User: The target is the IrrE N-terminal-like domain-containing protein from Vulcanimicrobiota bacterium.

Target sequence: MNLRRAFEMAREFSVRIEHADLGTWGAHELRSEYDPSGPVIRVNQRVIESLRANEAAQFISMAVGHELYHHLEHRGDVDRVADRKARERAADAFALELLNQCHFERNEVEPRSWLTEKGF

Starting minibinder: MSEAERRERVRRLTRLGVEALEEFSRKNGVPIDPEGIVRRFVAQIDAPDPDKAAFEAFLDALAERLGDELFDELERAGHRAQREFVASQ

Here is the predicted structure of the unmutated complex.
Amino acid sequence: MNLRRAFEMAREFSVRIEHADLGTWGAHELRSEYDPSGPVIRVNQRVIESLRANEAAQFISMAVGHELYHHLEHRGDVDRVADRKARERAADAFALELLNQCHFERNEVEPRSWLTEKGF
Amino acid sequence: MSEAERRERVRRLTRLGVEALEEFSRKNGVPIDPEGIVRRFVAQIDAPDPDKAAFEAFLDALAERLGDELFDELERAGHRAQREFVASQ
Repeated sequence: MNLRRAFEMAREFSVRIEHADLGTWGAHELRSEYDPSGPVIRVNQRVIESLRANEAAQFISMAVGHELYHHLEHRGDVDRVADRKARERAADAFALELLNQCHFERNEVEPRSWLTEKGF
Repeated sequence: MSEAERRERVRRLTRLGVEALEEFSRKNGVPIDPEGIVRRFVAQIDAPDPDKAAFEAFLDALAERLGDELFDELERAGHRAQREFVASQ
């Protein structure tokens, strides 16, 4: 599990990451948000505080990866899926793929993934 | 928390949400129903057993009417109002 890859990619794209209390607006789905005017990703501090430290680290990494997908959509790097729920599932799949990326030492070959195929 | 306190908090959140959506409407020149929209969002938070399927259908219809970019901006305006509300607590 690679907890750092989402943050590395956010840095590569110059997307800021903030923790803030986002409340519960939009009900059960308010884990995080992407704001293209920053650009900035906000992770809901309220959710972070409800989790154990190791669970919180995984949650933050998944949230950042999810919102990075929306940043890529905003940039035009990926096509926007018409169905809103399908877009959210795609964002989650992207985040999970980042989380599953292996750390490689200099002399190892990185496994192929759709992220690597897309140049990420 | 008493029922009166809960109702007052709901009223404050509703007012902030309506103000944010009124500003969104003016900025973008898009006619919407800020009070109706905010009441639906608040119901997801405040109701004991909110109808999630009806809410998702409402969001789908709103997104279809506004288009993706305006819908995303509307959601950000609502999220900003929520952040202002929690900061005032």

Reply: All structures and outcomes here are computed predictions, and no binding has been measured.

User: True or false: changing the binder with Asp60Glu and Val86Asn boosts affinity.

Reply: False; predicted affinity goes down. Asp60 forms a salt bridge with target Arg84, and Val86 rests against target Asp21. Glutamate lengthens the acid and asparagine makes a greasy contact polar, but the mutant has no reliable pose, and either change could be responsible.

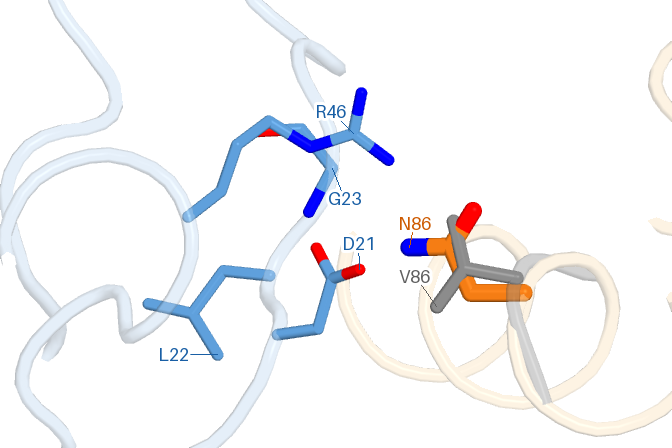
Val86Asn, overlaid on the earlier pose near target Asp21 and Leu22, with the old side chain gray, the new one orange and target residues blue. Throughout, dashed lines are the polar contacts of just the one model drawn; the text counts only contacts that most of the models share.

User: Is it correct that Arg76Tyr outperforms the baseline?

Reply: Incorrect; it is predicted to bind far worse. Arg76, on the binder's fourth helix, lies against Pro36 in a target loop. A rigid ring may fit there less well than a flexible, charged chain, though the mutant's placement is too uncertain to tell.

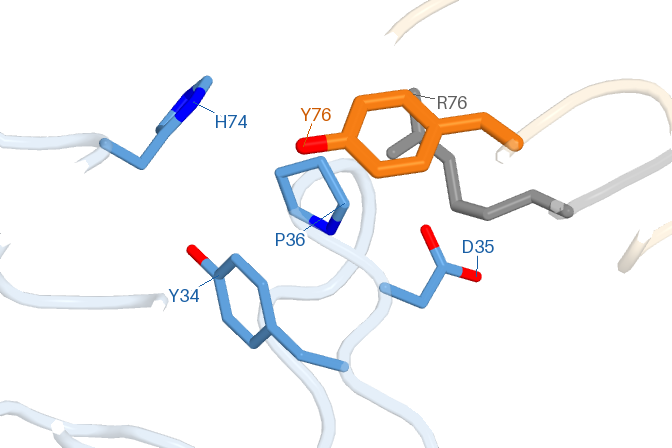
Arg76Tyr near target Asp35 and Pro36.

User: Which binds more tightly, the baseline or a mutant with Phe41Tyr and Arg83Lys?

Reply: The baseline, by a wide predicted margin. Phe41 touches target Trp25 and Gly26, while Arg83 pairs with target Glu33 and contacts Leu22 and the like-charged Arg42. Lysine keeps the charge without arginine's flat, hydrogen-bonding tip, and tyrosine adds a hydroxyl. No dependable complex emerges, and the two effects cannot be separated.

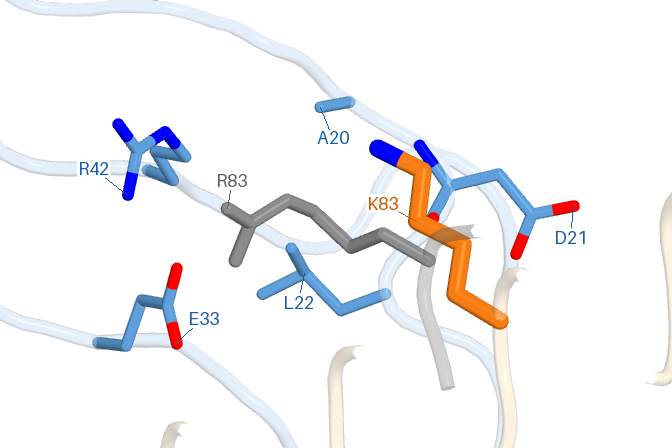
Arg83Lys near target Leu22, Glu33 and Arg42.

User: Does binding rise after Leu13Met with Arg83Ala?

Reply: No, predicted binding falls sharply, leaving no trustworthy pose. Alanine cannot make Arg83's salt bridge to target Glu33, a plausible cause. However, methionine also replaces the leucine that meets target Trp25.

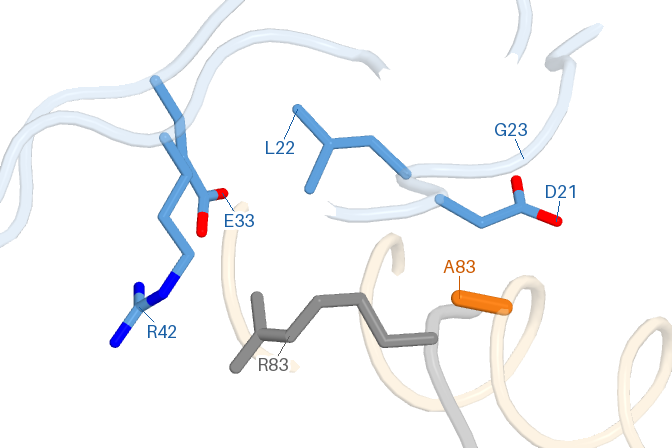
Arg83Ala near target Leu22, Glu33 and Arg42.

User: True or false: Phe41Tyr with Asp68Glu raises affinity.

Reply: False; computed affinity drops, and the binder's position becomes uncertain. Asp68 bridges target Arg80 and Arg87, and a longer acid might misalign those pairs. Phe41Tyr has now appeared in two weaker mutants, but never alone.

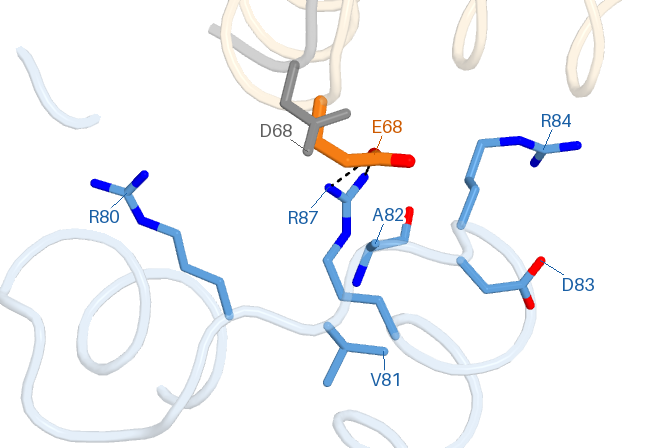
Asp68Glu near target Arg80 and Arg87.

User: Is it correct that Gln44Trp beats the baseline?

Reply: Correct; it is predicted to bind better and becomes the baseline. Gln44, on the binder's second helix, touches target Ala27. Tryptophan reaches target His28, while binder Pro50 picks up Ala27. The broad ring probably covers this loop more fully.

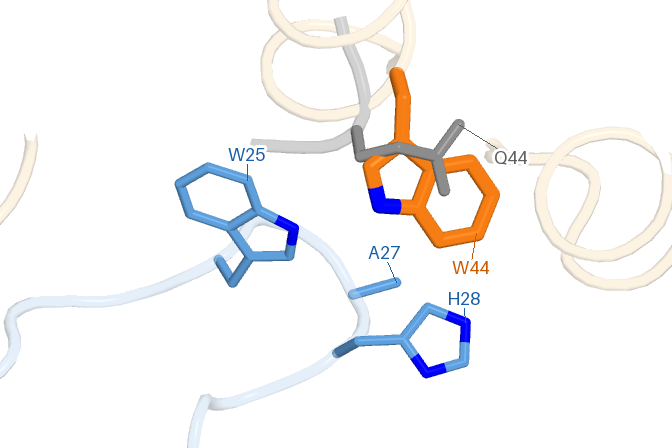
Gln44Trp near target Trp25, Ala27 and His28.

User: How does Phe41Ile compare with the baseline?

Reply: They look equivalent in the prediction, so Phe41 stays. Both side chains only graze target Trp25, suggesting the ring contributes little in this pose. Binder Glu56 and Leu59 lose some contacts around target Arg84 and Lys85, without evident cost.

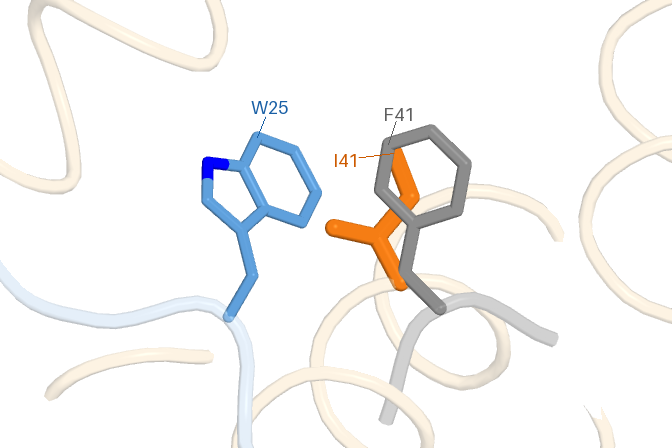
Phe41Ile beside target Trp25.

User: Does binding rise after His79Lys?

Reply: Yes, predicted binding rises, and Lys79 joins the baseline. His79 touches target Leu30 and hydrogen-bonds to Glu33, whereas lysine lies against target Trp25. Binder Phe55 also gains Trp25, and Phe41 and Trp44 gain target Gly26, although a few other contacts go, including Trp44's with His28. The flexible chain may let the binder settle differently around this loop.

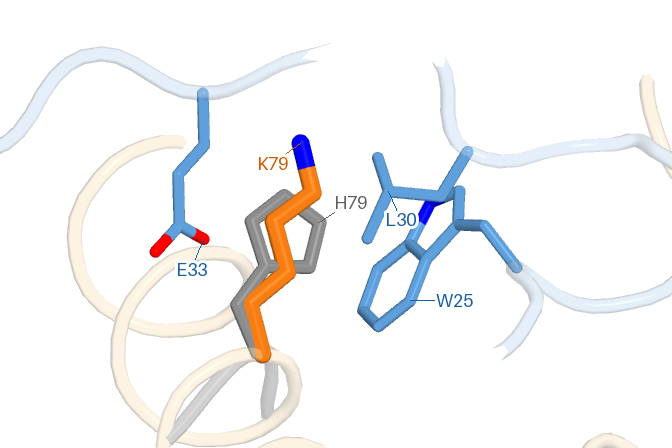
His79Lys near target Trp25, Leu30 and Glu33.

User: True or false: Phe55Tyr with Lys79His improves affinity.

Reply: False; modelled affinity drops steeply. Phe55, on the binder's third helix, spans target Trp25 through His28, but tyrosine holds no lasting contact. Binder Phe41 and Ile45 also leave target Gly26. His79 regains its hydrogen bond to target Glu33, which evidently does not offset the combined losses.

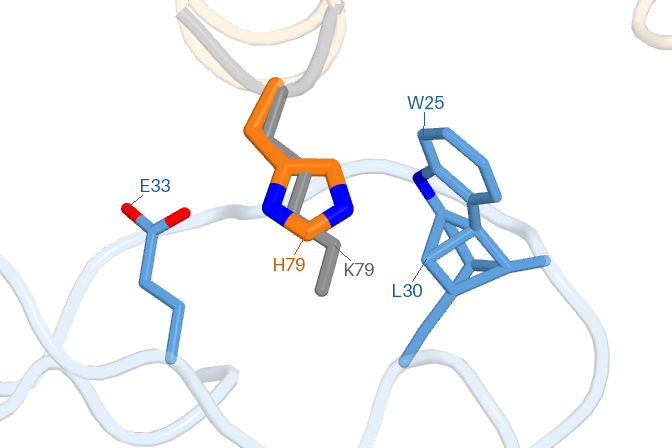
Lys79His near target Trp25, Leu30 and Glu33.

User: Is it correct that Trp44Gln outperforms the baseline?

Reply: Incorrect; it is predicted to underperform. Tryptophan covers target Gly26 and Ala27, while glutamine keeps only Gly26. Binder Ile45 and Phe55 lose contacts with the same loop, supporting the idea that the large ring steadies this patch.

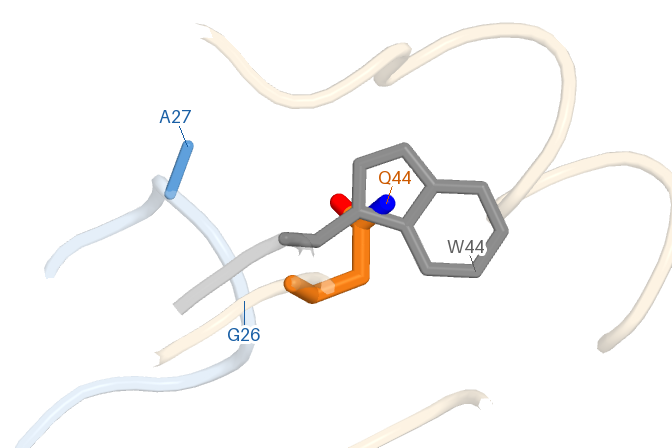
Trp44Gln near target Gly26 and Ala27.

User: Which binds more tightly, Arg83Tyr or the baseline?

Reply: The baseline; the mutant is predicted to be much weaker, with no credible pose. This time position 83 changes alone. Tyrosine offers bulk but no positive charge for target Glu33, so arginine's charge, shape or both appear important.

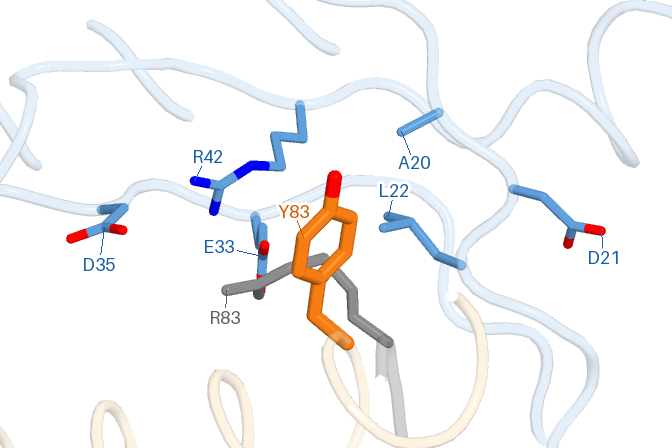
Arg83Tyr near target Leu22, Glu33 and Arg42.

User: Does binding rise after Leu59Ala?

Reply: No, computed binding falls a long way. Both residues merely brush target Arg84, so direct contact does not explain it. Binder Phe41 and Phe55 lose contacts with the target's Trp25 loop, though Ile45 gains one. Leucine may brace the binder's helices from within.

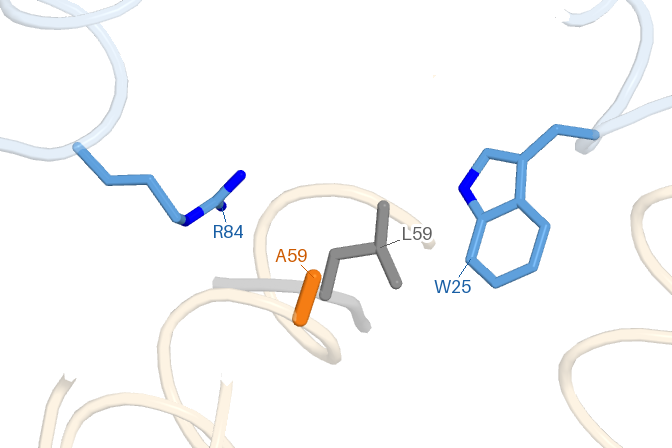
Leu59Ala with target Trp25 and Arg84.

User: True or false: Phe55Tyr with Gln82Leu boosts affinity.

Reply: True; predicted affinity goes up greatly, and both changes enter the baseline. Gln82 touches target Gly23, whereas leucine meets target Trp25, a good match for a hydrophobic chain. Tyr55 gives up phenylalanine's broad loop contact and only skims target His28. Binder Leu13 gains Trp25, Phe41 moves from Trp25 and Gly26 to His28, and Trp44 trades Gly26 for a hydrogen bond to His28. Leu82 is a tempting explanation, since Phe55Tyr fares badly alongside Lys79His, but neither change is tested alone.

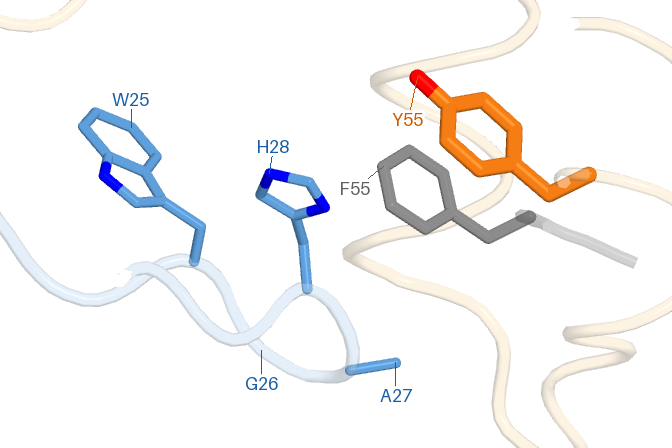
Phe55Tyr beside the target loop from Trp25 to His28.

User: Is it correct that Phe71Ser with Arg83Thr beats the baseline?

Reply: Incorrect; it is predicted to fall far behind and cannot be placed reliably. Serine removes the ring lying against target Arg84, and threonine removes the charge that pairs with target Glu33. Either loss could suffice.

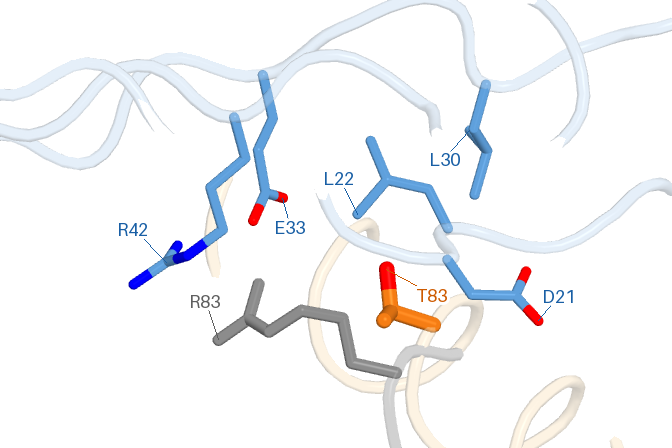
Arg83Thr near target Leu22, Glu33 and Arg42.

User: Which holds the target more tightly, Phe41Met or the baseline?

Reply: The baseline, by a large computed margin. Phe41 now rests on target His28, and methionine makes no consistent contact. Binder Trp44 also loses target Ala27, and Lys79 loses target Glu33. The ring may matter more in this arrangement than in the earlier one that tolerates isoleucine.

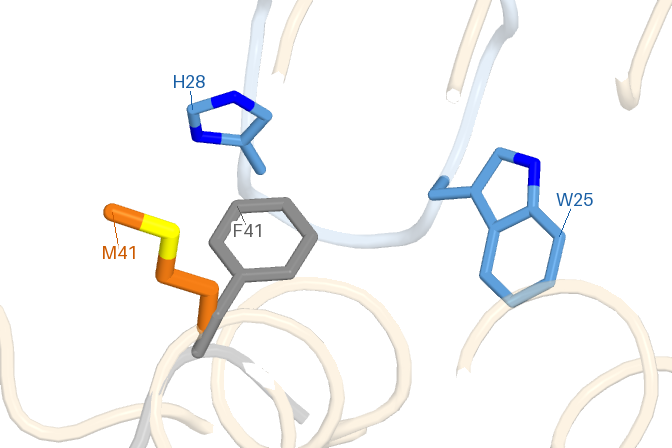
Phe41Met near target Trp25 and His28.

User: Does binding rise after Lys79Leu?

Reply: No, predicted binding drops heavily, and the pose becomes unreliable. In this baseline Lys79 lies against target Glu33. Leucine would put a purely hydrophobic group beside that acid, which probably suits it less than lysine or histidine does.

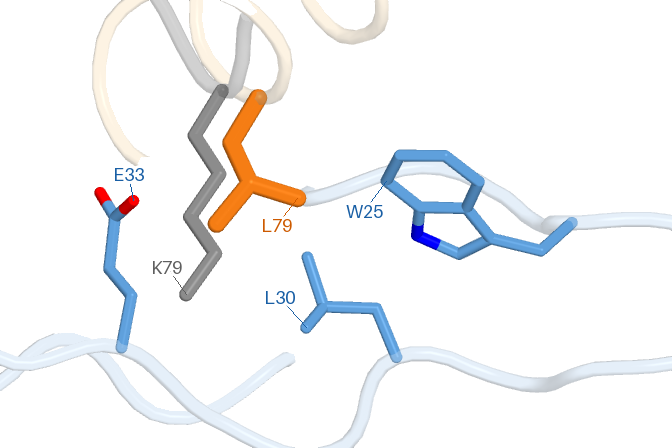
Lys79Leu near target Trp25, Leu30 and Glu33.

User: Which design is best overall?

Reply: The one carrying Gln44Trp, Phe55Tyr, His79Lys and Gln82Leu. It is predicted to bind far better than the start, with a confidently modelled interface.

Final sequence: MSEAERRERVRRLTRLGVEALEEFSRKNGVPIDPEGIVRRFVAWIDAPDPDKAAYEAFLDALAERLGDELFDELERAGKRALREFVASQ

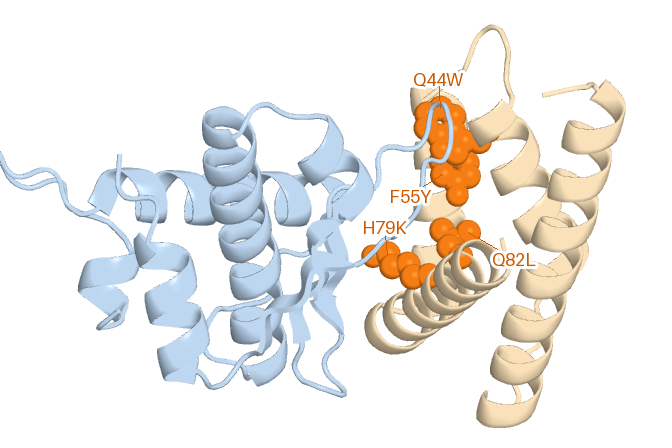
The final complex, with the target pale blue, the binder pale orange and the changed side chains as orange spheres.

User: What does this target want from a binder?

Reply: The predictions favor hydrophobic and aromatic cover for the target loop from Trp25 to His28. Binder Leu13, Ile45, Leu82, Phe85 and Val86 surround Trp25, while Phe41 and Trp44 meet His28, and Trp44 and Pro50 cover Ala27. Trp44 has the clearest support, and Tyr55 and Leu82 are supported only as a pair.

Near target Glu33, they favor the long, positive side chains of Lys79 and Arg83, with Arg76 nearby against target Pro36. The target's basic patch of Arg80, Arg84, Lys85 and Arg87 is met by binder acids Glu56, Asp60, Asp68 and Asp72, with Leu59 and Phe71 against Arg84. No change to those acids is tested alone.

The predictions argue against glutamine at binder position 44, methionine at 41, alanine at 59, tyrosine at 76 and leucine at 79. Every mutant that replaces Arg83 is also modelled as far weaker, although only tyrosine is tested by itself.